The surface covered by this nanobody lies on a bacterial HicB family protein, where a helix runs beside a short strand and nearby loops. It mixes hydrophobic and aromatic side chains with exposed acidic ones.

Target sequence: MTTMLEYKGYLGSVDFSDEDEVFHGRLEFIRDLVTYEGTDARSLKQAFHEAVDDYLALCAEQGRTPDEPLKGSFNVRPGPDLHRRAMLFARRRGLNLNTVVSDALREYLDQKDRVAH

Starting nanobody: QVQLVESGGGSVQAGGSLRLSCAASGQTFRIHAMGWFRQAPGKEREGVAALKWKTGKTYYADSVKGRFTVSLDNAKNTVYLQMNSLKPEDTALYYCAASIFYPLDGFDPEAYNYWGQGTQVTVSA

Folding the sequences together gives this model.
């Protein structure tokens, strides 16, 4: 399980650089490259917070809307068979496809989290 | 905001030397790394040298190791690139860049947030 830092809705990785002998990370699930480093856990966490704040300030300076990670919309390609089964299931139940997919994802993830303890 | 202005480019014969300067102004306290990049006609922009602002640690592309030296004058907020033993293949438009983050790869241009306009270096055979 990879530990991720969180601040103001942004997620950050935690890694170690043997070459530079520092802990480091980057903001995940956004297109911009935003990185931070520290010599210990406390300084890394502080640098992560600073990096998020600096990223938001940089975007404002540039007149750009900051990327938001994991906006709740994504594309999938489940293949023709699964696609057909999902559509027929939805039609039988008076649901739309988005509802079926959302319910299925929730149920799958809740089950896996419960099994993992 | 940060502004970067390069200077010191020009023409020189192979074996000669040039010293490029990059003066940073504006909110320079935000800078954590500086880099020199170059782009020859028809080629991709490539990293040449980089410097971590706080520690002074320097990095060089293999093609320039032993010939180029990057340095920082904190009092002037100016980064220099001393280029010795110049070769025709060093001919390129040289860019200074600054990052307000902590680039793991100092030669990744996407890690840099501010760029100068470039200064031409031409090395004749």
């Amino acid at each position: 399980m990879t530990t991720m830092l969180e601040y103001k809705g942004y997620l950050g990785s935690v890694d170690f650089s043997d070459e530079d002998e520092v802990f480091h990370g980057r903001l995940e699930f956004i297109r911009d490259l935003v990185t931070y480093e520290g010599t210990d856990a406390r300084s890394l966490k502080q640098a992560f917070h600073e990096a998020v704040d600096d990223y938001l300030a940089l975007c404002a300076e540039q007149g750009r809307t900051p990327d938001e990670p994991l906006k709740g919309s994504f594309n999938v390609r489940p293949g023709p068979d699964l696609h057909r089964r999902a559509m027929l299931f939805a039609r039988r139940r008076g649901l739309n496809l988005n509802t079926v997919v959302s319910d299925a994802l929730r149920e799958y993830l809740d089950q896996k989290d419960r099994v993992a303890h | 905001q940060v502004q970067l202005v390069e200077s010191g480019g020009g023409s020189v014969q192979a074996g000669g030397s040039l010293r490029l300067s990059c003066a940073a102004s504006g909110q320079t306290f935000r800078i954590h790394a500086m880099g020199w990049f170059r782009q020859a006609p028809g080629k991709e922009r490539e990293g040449v040298a980089a410097l971590k602002w706080k520690t002074g640690k320097t990095y060089y592309a293999d093609s320039v190791k032993g010939r180029f030296t990057v340095s920082l004058d904190n009092a002037k907020n100016t980064v220099y690139l001393q280029m010795n033993s110049l070769k025709p293949e060093d001919t390129a438009l040289y860019y200074c860049a600054a990052s307000i983050f902590y680039p793991l790869d100092g030669f990744d241009p996407e890690a840099y947030n501010y760029w100068g306009q470039g200064t031409q270096v031409t090395v004749s055979a």

All structures and outcomes here are computed, and none reflects a measured affinity. Residues are numbered sequentially along each chain, without an antibody numbering scheme.

In the starting model, the binder's CDR3 lies across the strand and helix. Its Phe101 sits among target Val34, Thr35, Ala51, Asp54, Tyr55 and Leu58, with Tyr102 along the strand and Ile100, Asn113 and Tyr114 against target Leu58. CDR1 and CDR2 supply basic side chains that pair with target acids. Each trial makes substitutions in the template, the best design so far.

The first trial, K57S with E110P, is expected to weaken binding. Binder Lys57 in CDR2 forms a salt bridge with target Asp20, whereas the short, neutral serine finds no lasting partner. Position 110 in CDR3 only grazes target Leu33, as either glutamate or proline. The lost charge pair is a plausible cause, although proline may also constrain the loop.

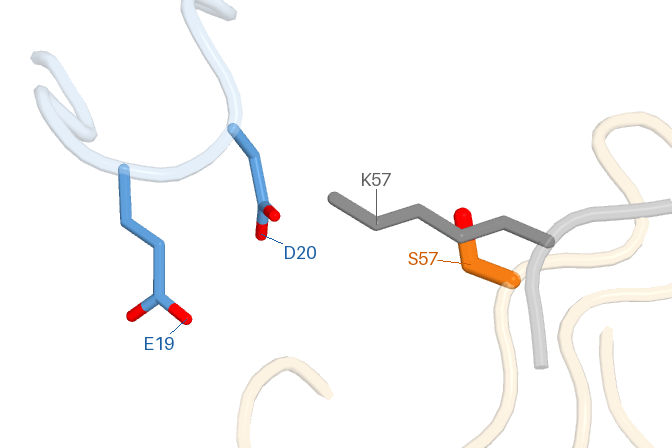
K57S beside target Glu19 and Asp20, with the old side chain in gray, the new one in orange and target residues in blue. In every panel, a dashed line is a polar contact in that particular model; some don't hold up in repeat predictions, and the text doesn't count them.

In the second trial, the D108Q and Y114E variant seems to bind less strongly than the template in the model. Binder Tyr114 rests on target Leu58 and Glu61 and hydrogen-bonds to the latter. Glutamate in its place scarcely reaches Leu58 and brings negative charge toward an acidic helix. Binder Gln108 and Glu110 gain packing against target Leu33, apparently too little to compensate.

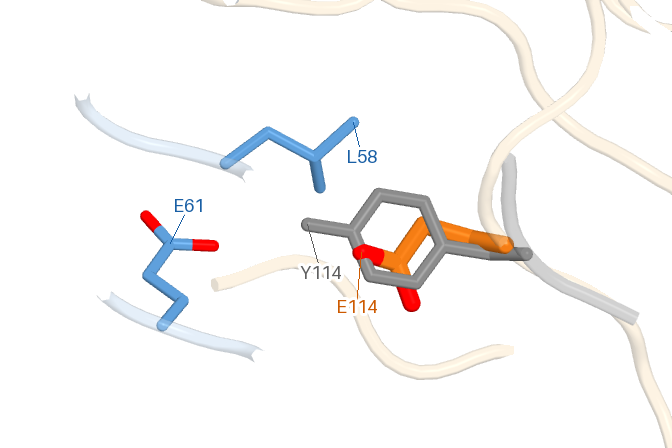
Y114E with target Leu58 and Glu61.

The third trial's variant, I100L with Y114H, is a weaker predicted binder than the template. Both original CDR3 residues lean on target Leu58. Leucine branches differently from isoleucine, and histidine is shorter and more polar than tyrosine, so either could disturb that fit. The variant's placement is too uncertain to describe new contacts.

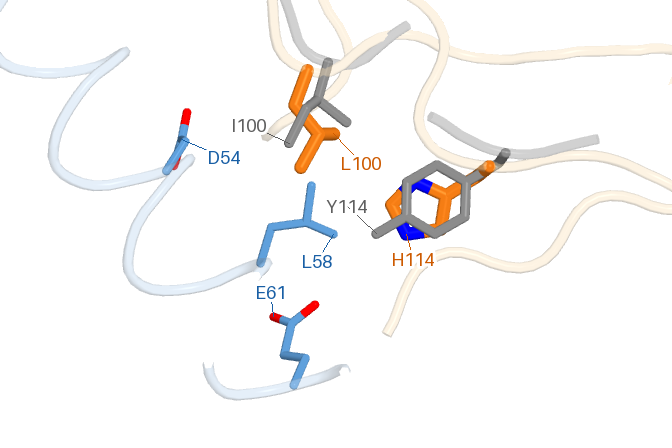
Y114H and I100L with target Asp54, Leu58 and Glu61.

The fourth trial, Y102G with L104R, is expected to reduce affinity. Glycine preserves backbone hydrogen bonding to target Thr35 but has no ring to lay against Tyr36 and Glu37. Binder Arg104 meets target His24, as leucine did. In CDR2, Lys52 and Tyr59 also lose their bonds to target Asp20. Backbone bonding at position 102 thus seems insufficient to maintain the surrounding interface.

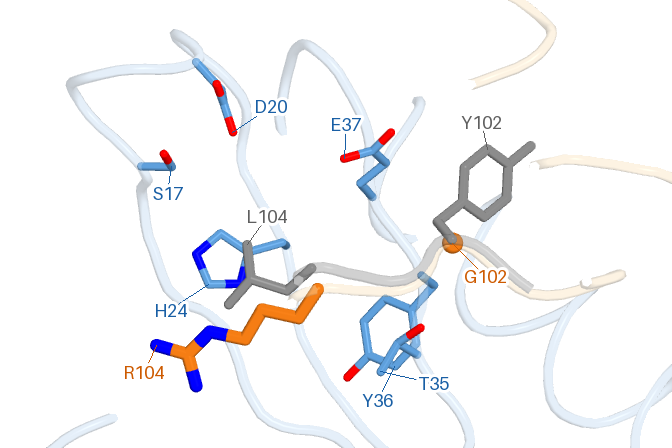
Y102G and L104R with target Asp20, His24, Thr35, Tyr36 and Glu37.

In the fifth trial, the Y102F and Y114L variant appears, by prediction, to hold the target less tightly than the template. Phenylalanine retains the ring that lies along the target strand, while leucine cannot reproduce binder Tyr114's hydrogen bond to target Glu61. That loss may matter, but no reliable pose emerges to separate the two effects.

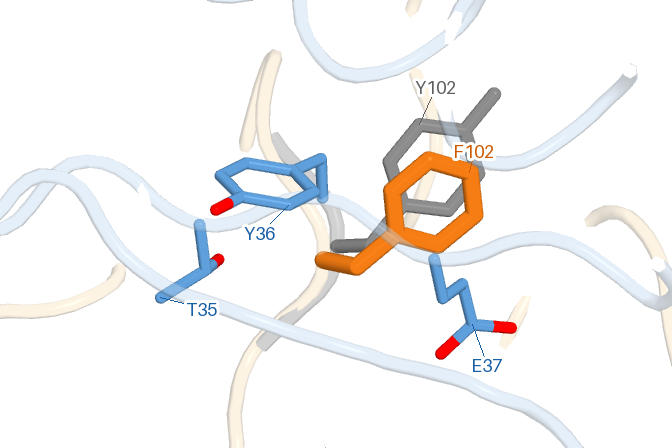
Y102F with target Thr35, Tyr36 and Glu37.

The sixth trial's variant, H32R with I100Y, is a stronger predicted binder than the template. Binder His32 in CDR1 has no steady partner, whereas the longer, positively charged arginine forms salt bridges with target Glu50 and Asp54. Tyr100 keeps isoleucine's contact with target Leu58 and extends to Glu61, adding packing and a hydrogen bond. Meanwhile, binder Arg30 switches its salt bridge from Glu61 to Asp54, and binder Lys52 and Tyr59 release target Asp20. A better match to the acidic helix probably outweighs those losses, though the credit cannot be divided between the substitutions. Both are carried forward in the new template.

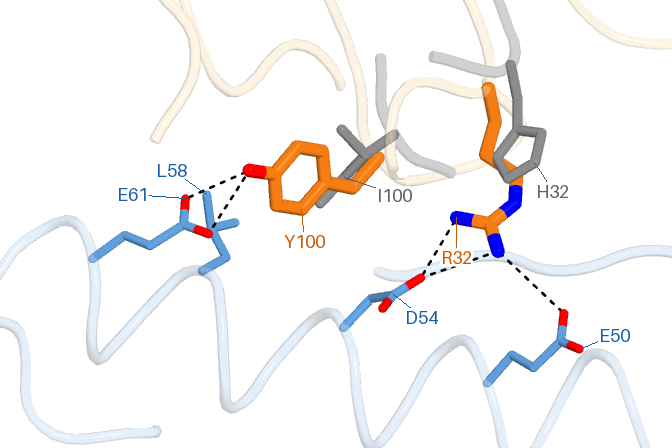
I100Y and H32R with target Glu50, Asp54, Leu58 and Glu61.

The seventh trial, D108N with P109E, is expected to leave binding essentially as it is. Neither CDR3 position has a steady target contact in the template. Afterward, Asn108 merely brushes target Leu33 and Glu109 remains unengaged, consistent with so little change. The template is retained.

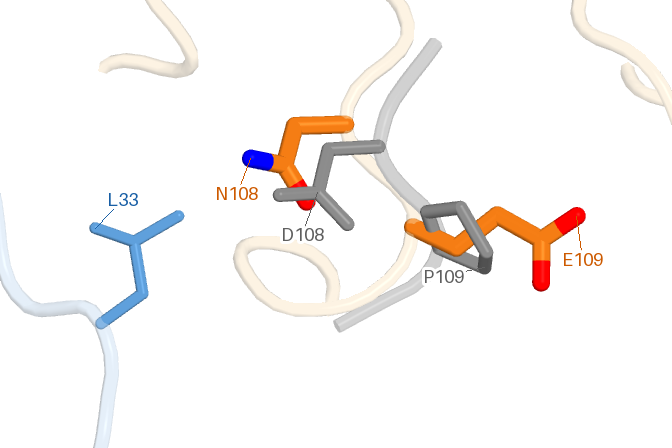
D108N and P109E with target Leu33.

In the eighth trial, the K52E and K57R variant seems to bind far less strongly than the template, according to the prediction. Binder Lys52 pairs with target Glu37, and Lys57 with Asp20. Arginine conserves the charge at 57, but glutamate reverses it at 52, where an acid is the partner. Repulsion is the likelier explanation, although the variant has no dependable pose to confirm it.

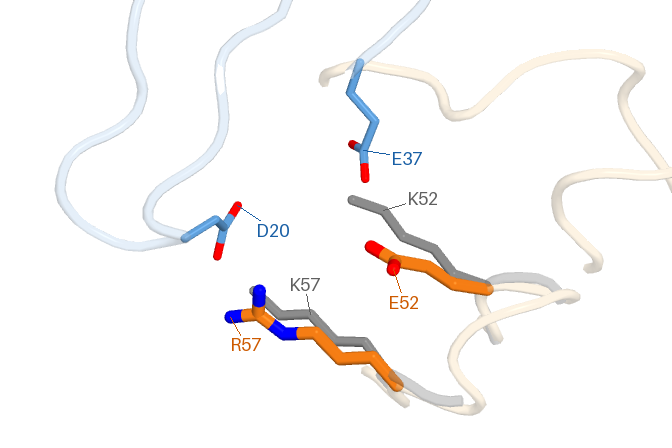
K57R and K52E with target Asp20 and Glu37, with the variant laid onto the template's pose.

The ninth trial's variant, Y100G with P103S, is a much weaker predicted binder than the template. Glycine removes the side chain that covers target Leu58 and hydrogen-bonds to Glu61. Binder Pro103 hardly touches target Thr35, but its ring restricts the backbone. The pair may therefore both empty a contact site and loosen CDR3, and the model cannot place the variant with confidence.

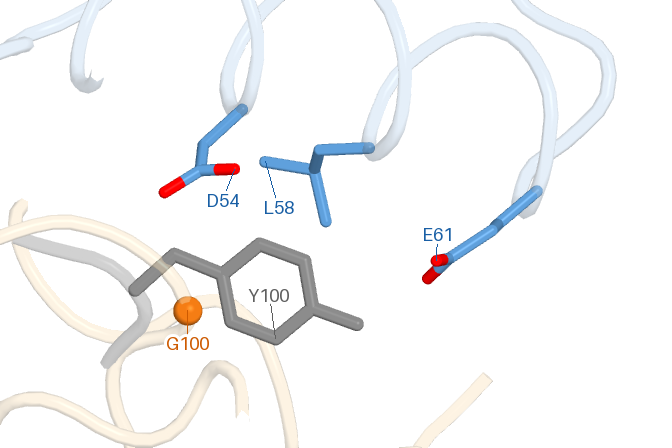
Y100G with target Asp54, Leu58 and Glu61, with the variant superimposed on the template's pose.

The tenth trial, Y102F with A111P, is expected to weaken binding. Binder Phe102 keeps tyrosine's backbone hydrogen bond to target Thr35 and its packing on Tyr36 and Glu37, and Pro111 gains a contact with target Leu33 that alanine lacks. These contacts do not explain the decline. The missing hydroxyl or a less suitable loop conformation could be responsible.

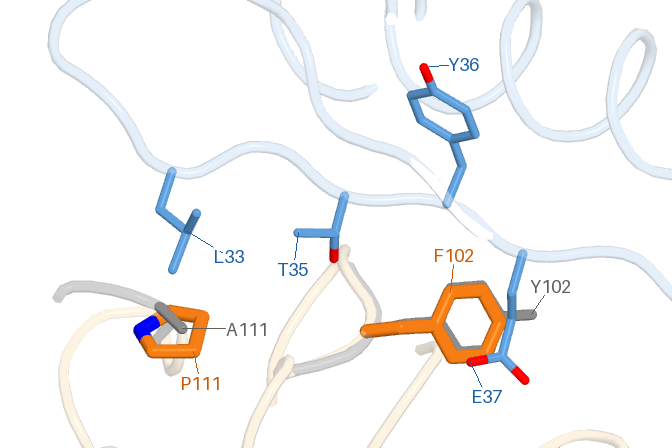
Y102F and A111P with target Leu33, Thr35, Tyr36 and Glu37.

In the eleventh trial, the G106Y and P109E variant seems to bind far more strongly than the template in the model. Neither CDR3 position holds a steady contact with the target, before or after. Elsewhere, binder Tyr100 gains packing on target Asp54 and Phe101 loses it on Leu58, which hardly accounts for so large a gain. An indirect effect on loop shape is possible, since replacing glycine and proline changes the conformations open to a backbone. P109E also appears in the neutral seventh trial, which hints at a role for Tyr106, but G106Y is not tested alone. Both substitutions enter the template.

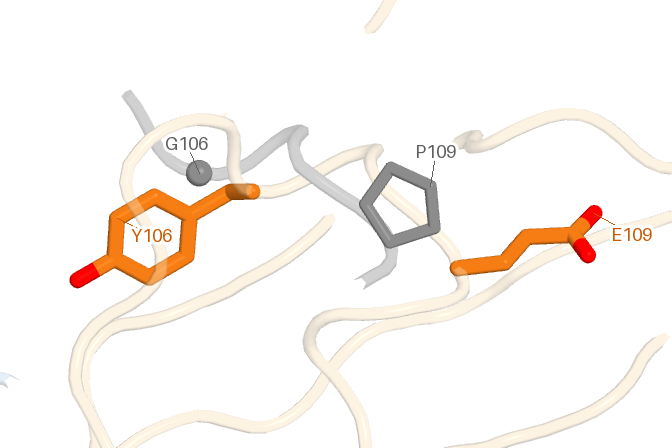
G106Y and P109E, with no target residue close enough to be drawn.

The twelfth trial's variant, Y102I with Y114R, is a far weaker predicted binder than the template. Binder Ile102 retains the backbone bond to target Thr35 and contact with Glu37, but no longer packs on Thr35 or Tyr36. Arg114 forms a salt bridge with target Glu61 while giving up Leu58. Binder Gln1 also loses its backbone hydrogen bond with Glu61, Lys57 its pairing with Asp20, and Tyr100 its packing on Asp54. A complementary charge seems a poor exchange for the fit of the tyrosines.

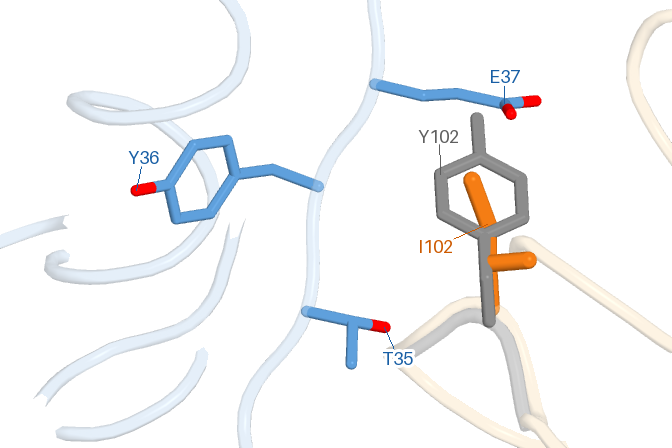
Y102I with target Thr35, Tyr36 and Glu37.

The thirteenth trial, Q27E with F101Y, is expected to weaken binding greatly. Binder Phe101 nestles among target Val34, Ala51, Asp54 and Tyr55. Tyrosine keeps Val34 and picks up Leu58 but loses the others, suggesting that its hydroxyl is hard to accommodate in this largely nonpolar site. In CDR1, Gln27 only skims target Glu61, whereas Glu27 sets a like charge close to it. Binder Tyr100 also disengages from Glu61. Both poor fit and repulsion may contribute.

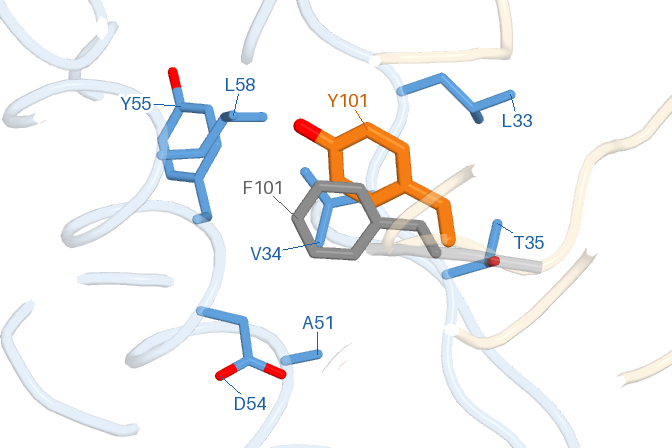
F101Y with target Val34, Ala51, Asp54, Tyr55 and Leu58.

In the fourteenth trial, the R30A and R32I variant appears much less able to bind than the template, as modelled. Binder Arg30 packs against target Asp54 and pairs with its charge, while Arg32 bridges Glu50 and Asp54. Alanine and isoleucine can form no such salt bridges. No convincing pose results, consistent with CDR1 helping to anchor the binder on these acids.

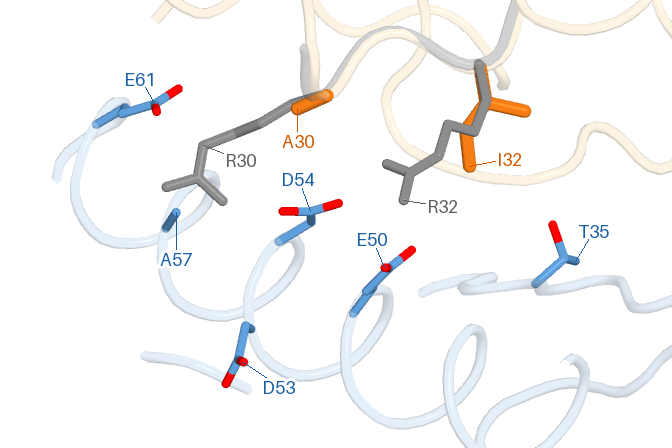
R30A and R32I with target Glu50 and Asp54, with the variant overlaid on the template's pose.

The fifteenth trial's variant, R32L with Y114D, is a much weaker predicted binder than the template. Leucine removes the charge facing target Glu50 and Asp54, and aspartate puts a short acid where tyrosine met Leu58 and Glu61. The complex cannot be modelled reliably, but both changes plausibly clash with the character of the acidic helix.

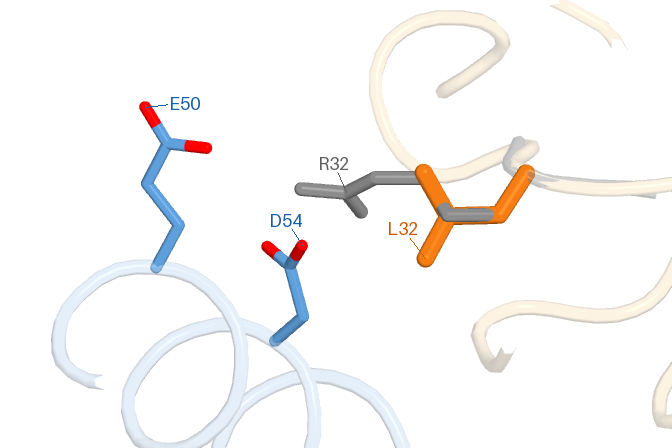
R32L with target Glu50 and Asp54, with the variant laid onto the template's pose.

The best design overall comes from the eleventh trial and carries H32R, I100Y, G106Y and P109E. It is predicted to bind far better than the starting nanobody, through a confidently modelled interface.

Final nanobody: QVQLVESGGGSVQAGGSLRLSCAASGQTFRIRAMGWFRQAPGKEREGVAALKWKTGKTYYADSVKGRFTVSLDNAKNTVYLQMNSLKPEDTALYYCAASYFYPLDYFDEEAYNYWGQGTQVTVSA

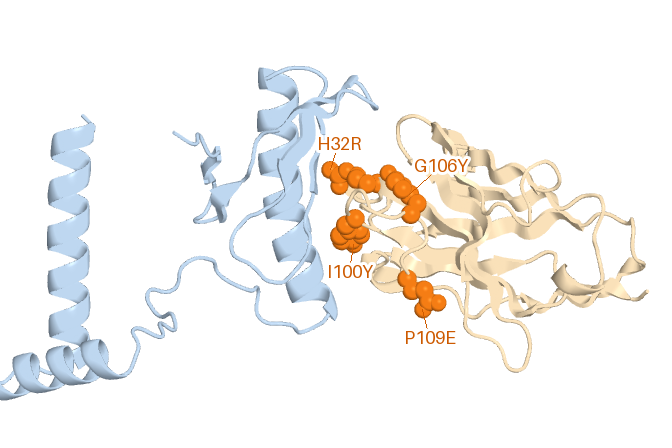
The whole final complex, with the target in pale blue, the binder in pale orange and side chains that differ from the start as orange spheres.

Against this target, the predictions favor an aromatic CDR3 flanked by positive charge. Binder position 101 suits phenylalanine, filling the site formed by target Val34, Ala51, Asp54 and Tyr55. Tyrosine at 102 covers the strand from Thr35 to Glu37, and tyrosines at 100 and 114 combine packing on target Leu58 with hydrogen bonding to Glu61. Around them, the preferred binder has arginines at 30 and 32 for target Asp54 and Glu50, and lysines at 52 and 57 for Glu37 and Asp20. Tyr106 with Glu109 is also favored, despite making no steady target contact.

Because the substitutions come in pairs, these individual preferences remain inferences. The predictions argue against placing acids opposite the target's acids, removing the basic anchors, adding a hydroxyl at 101, or replacing the interface tyrosines, even to gain a salt bridge.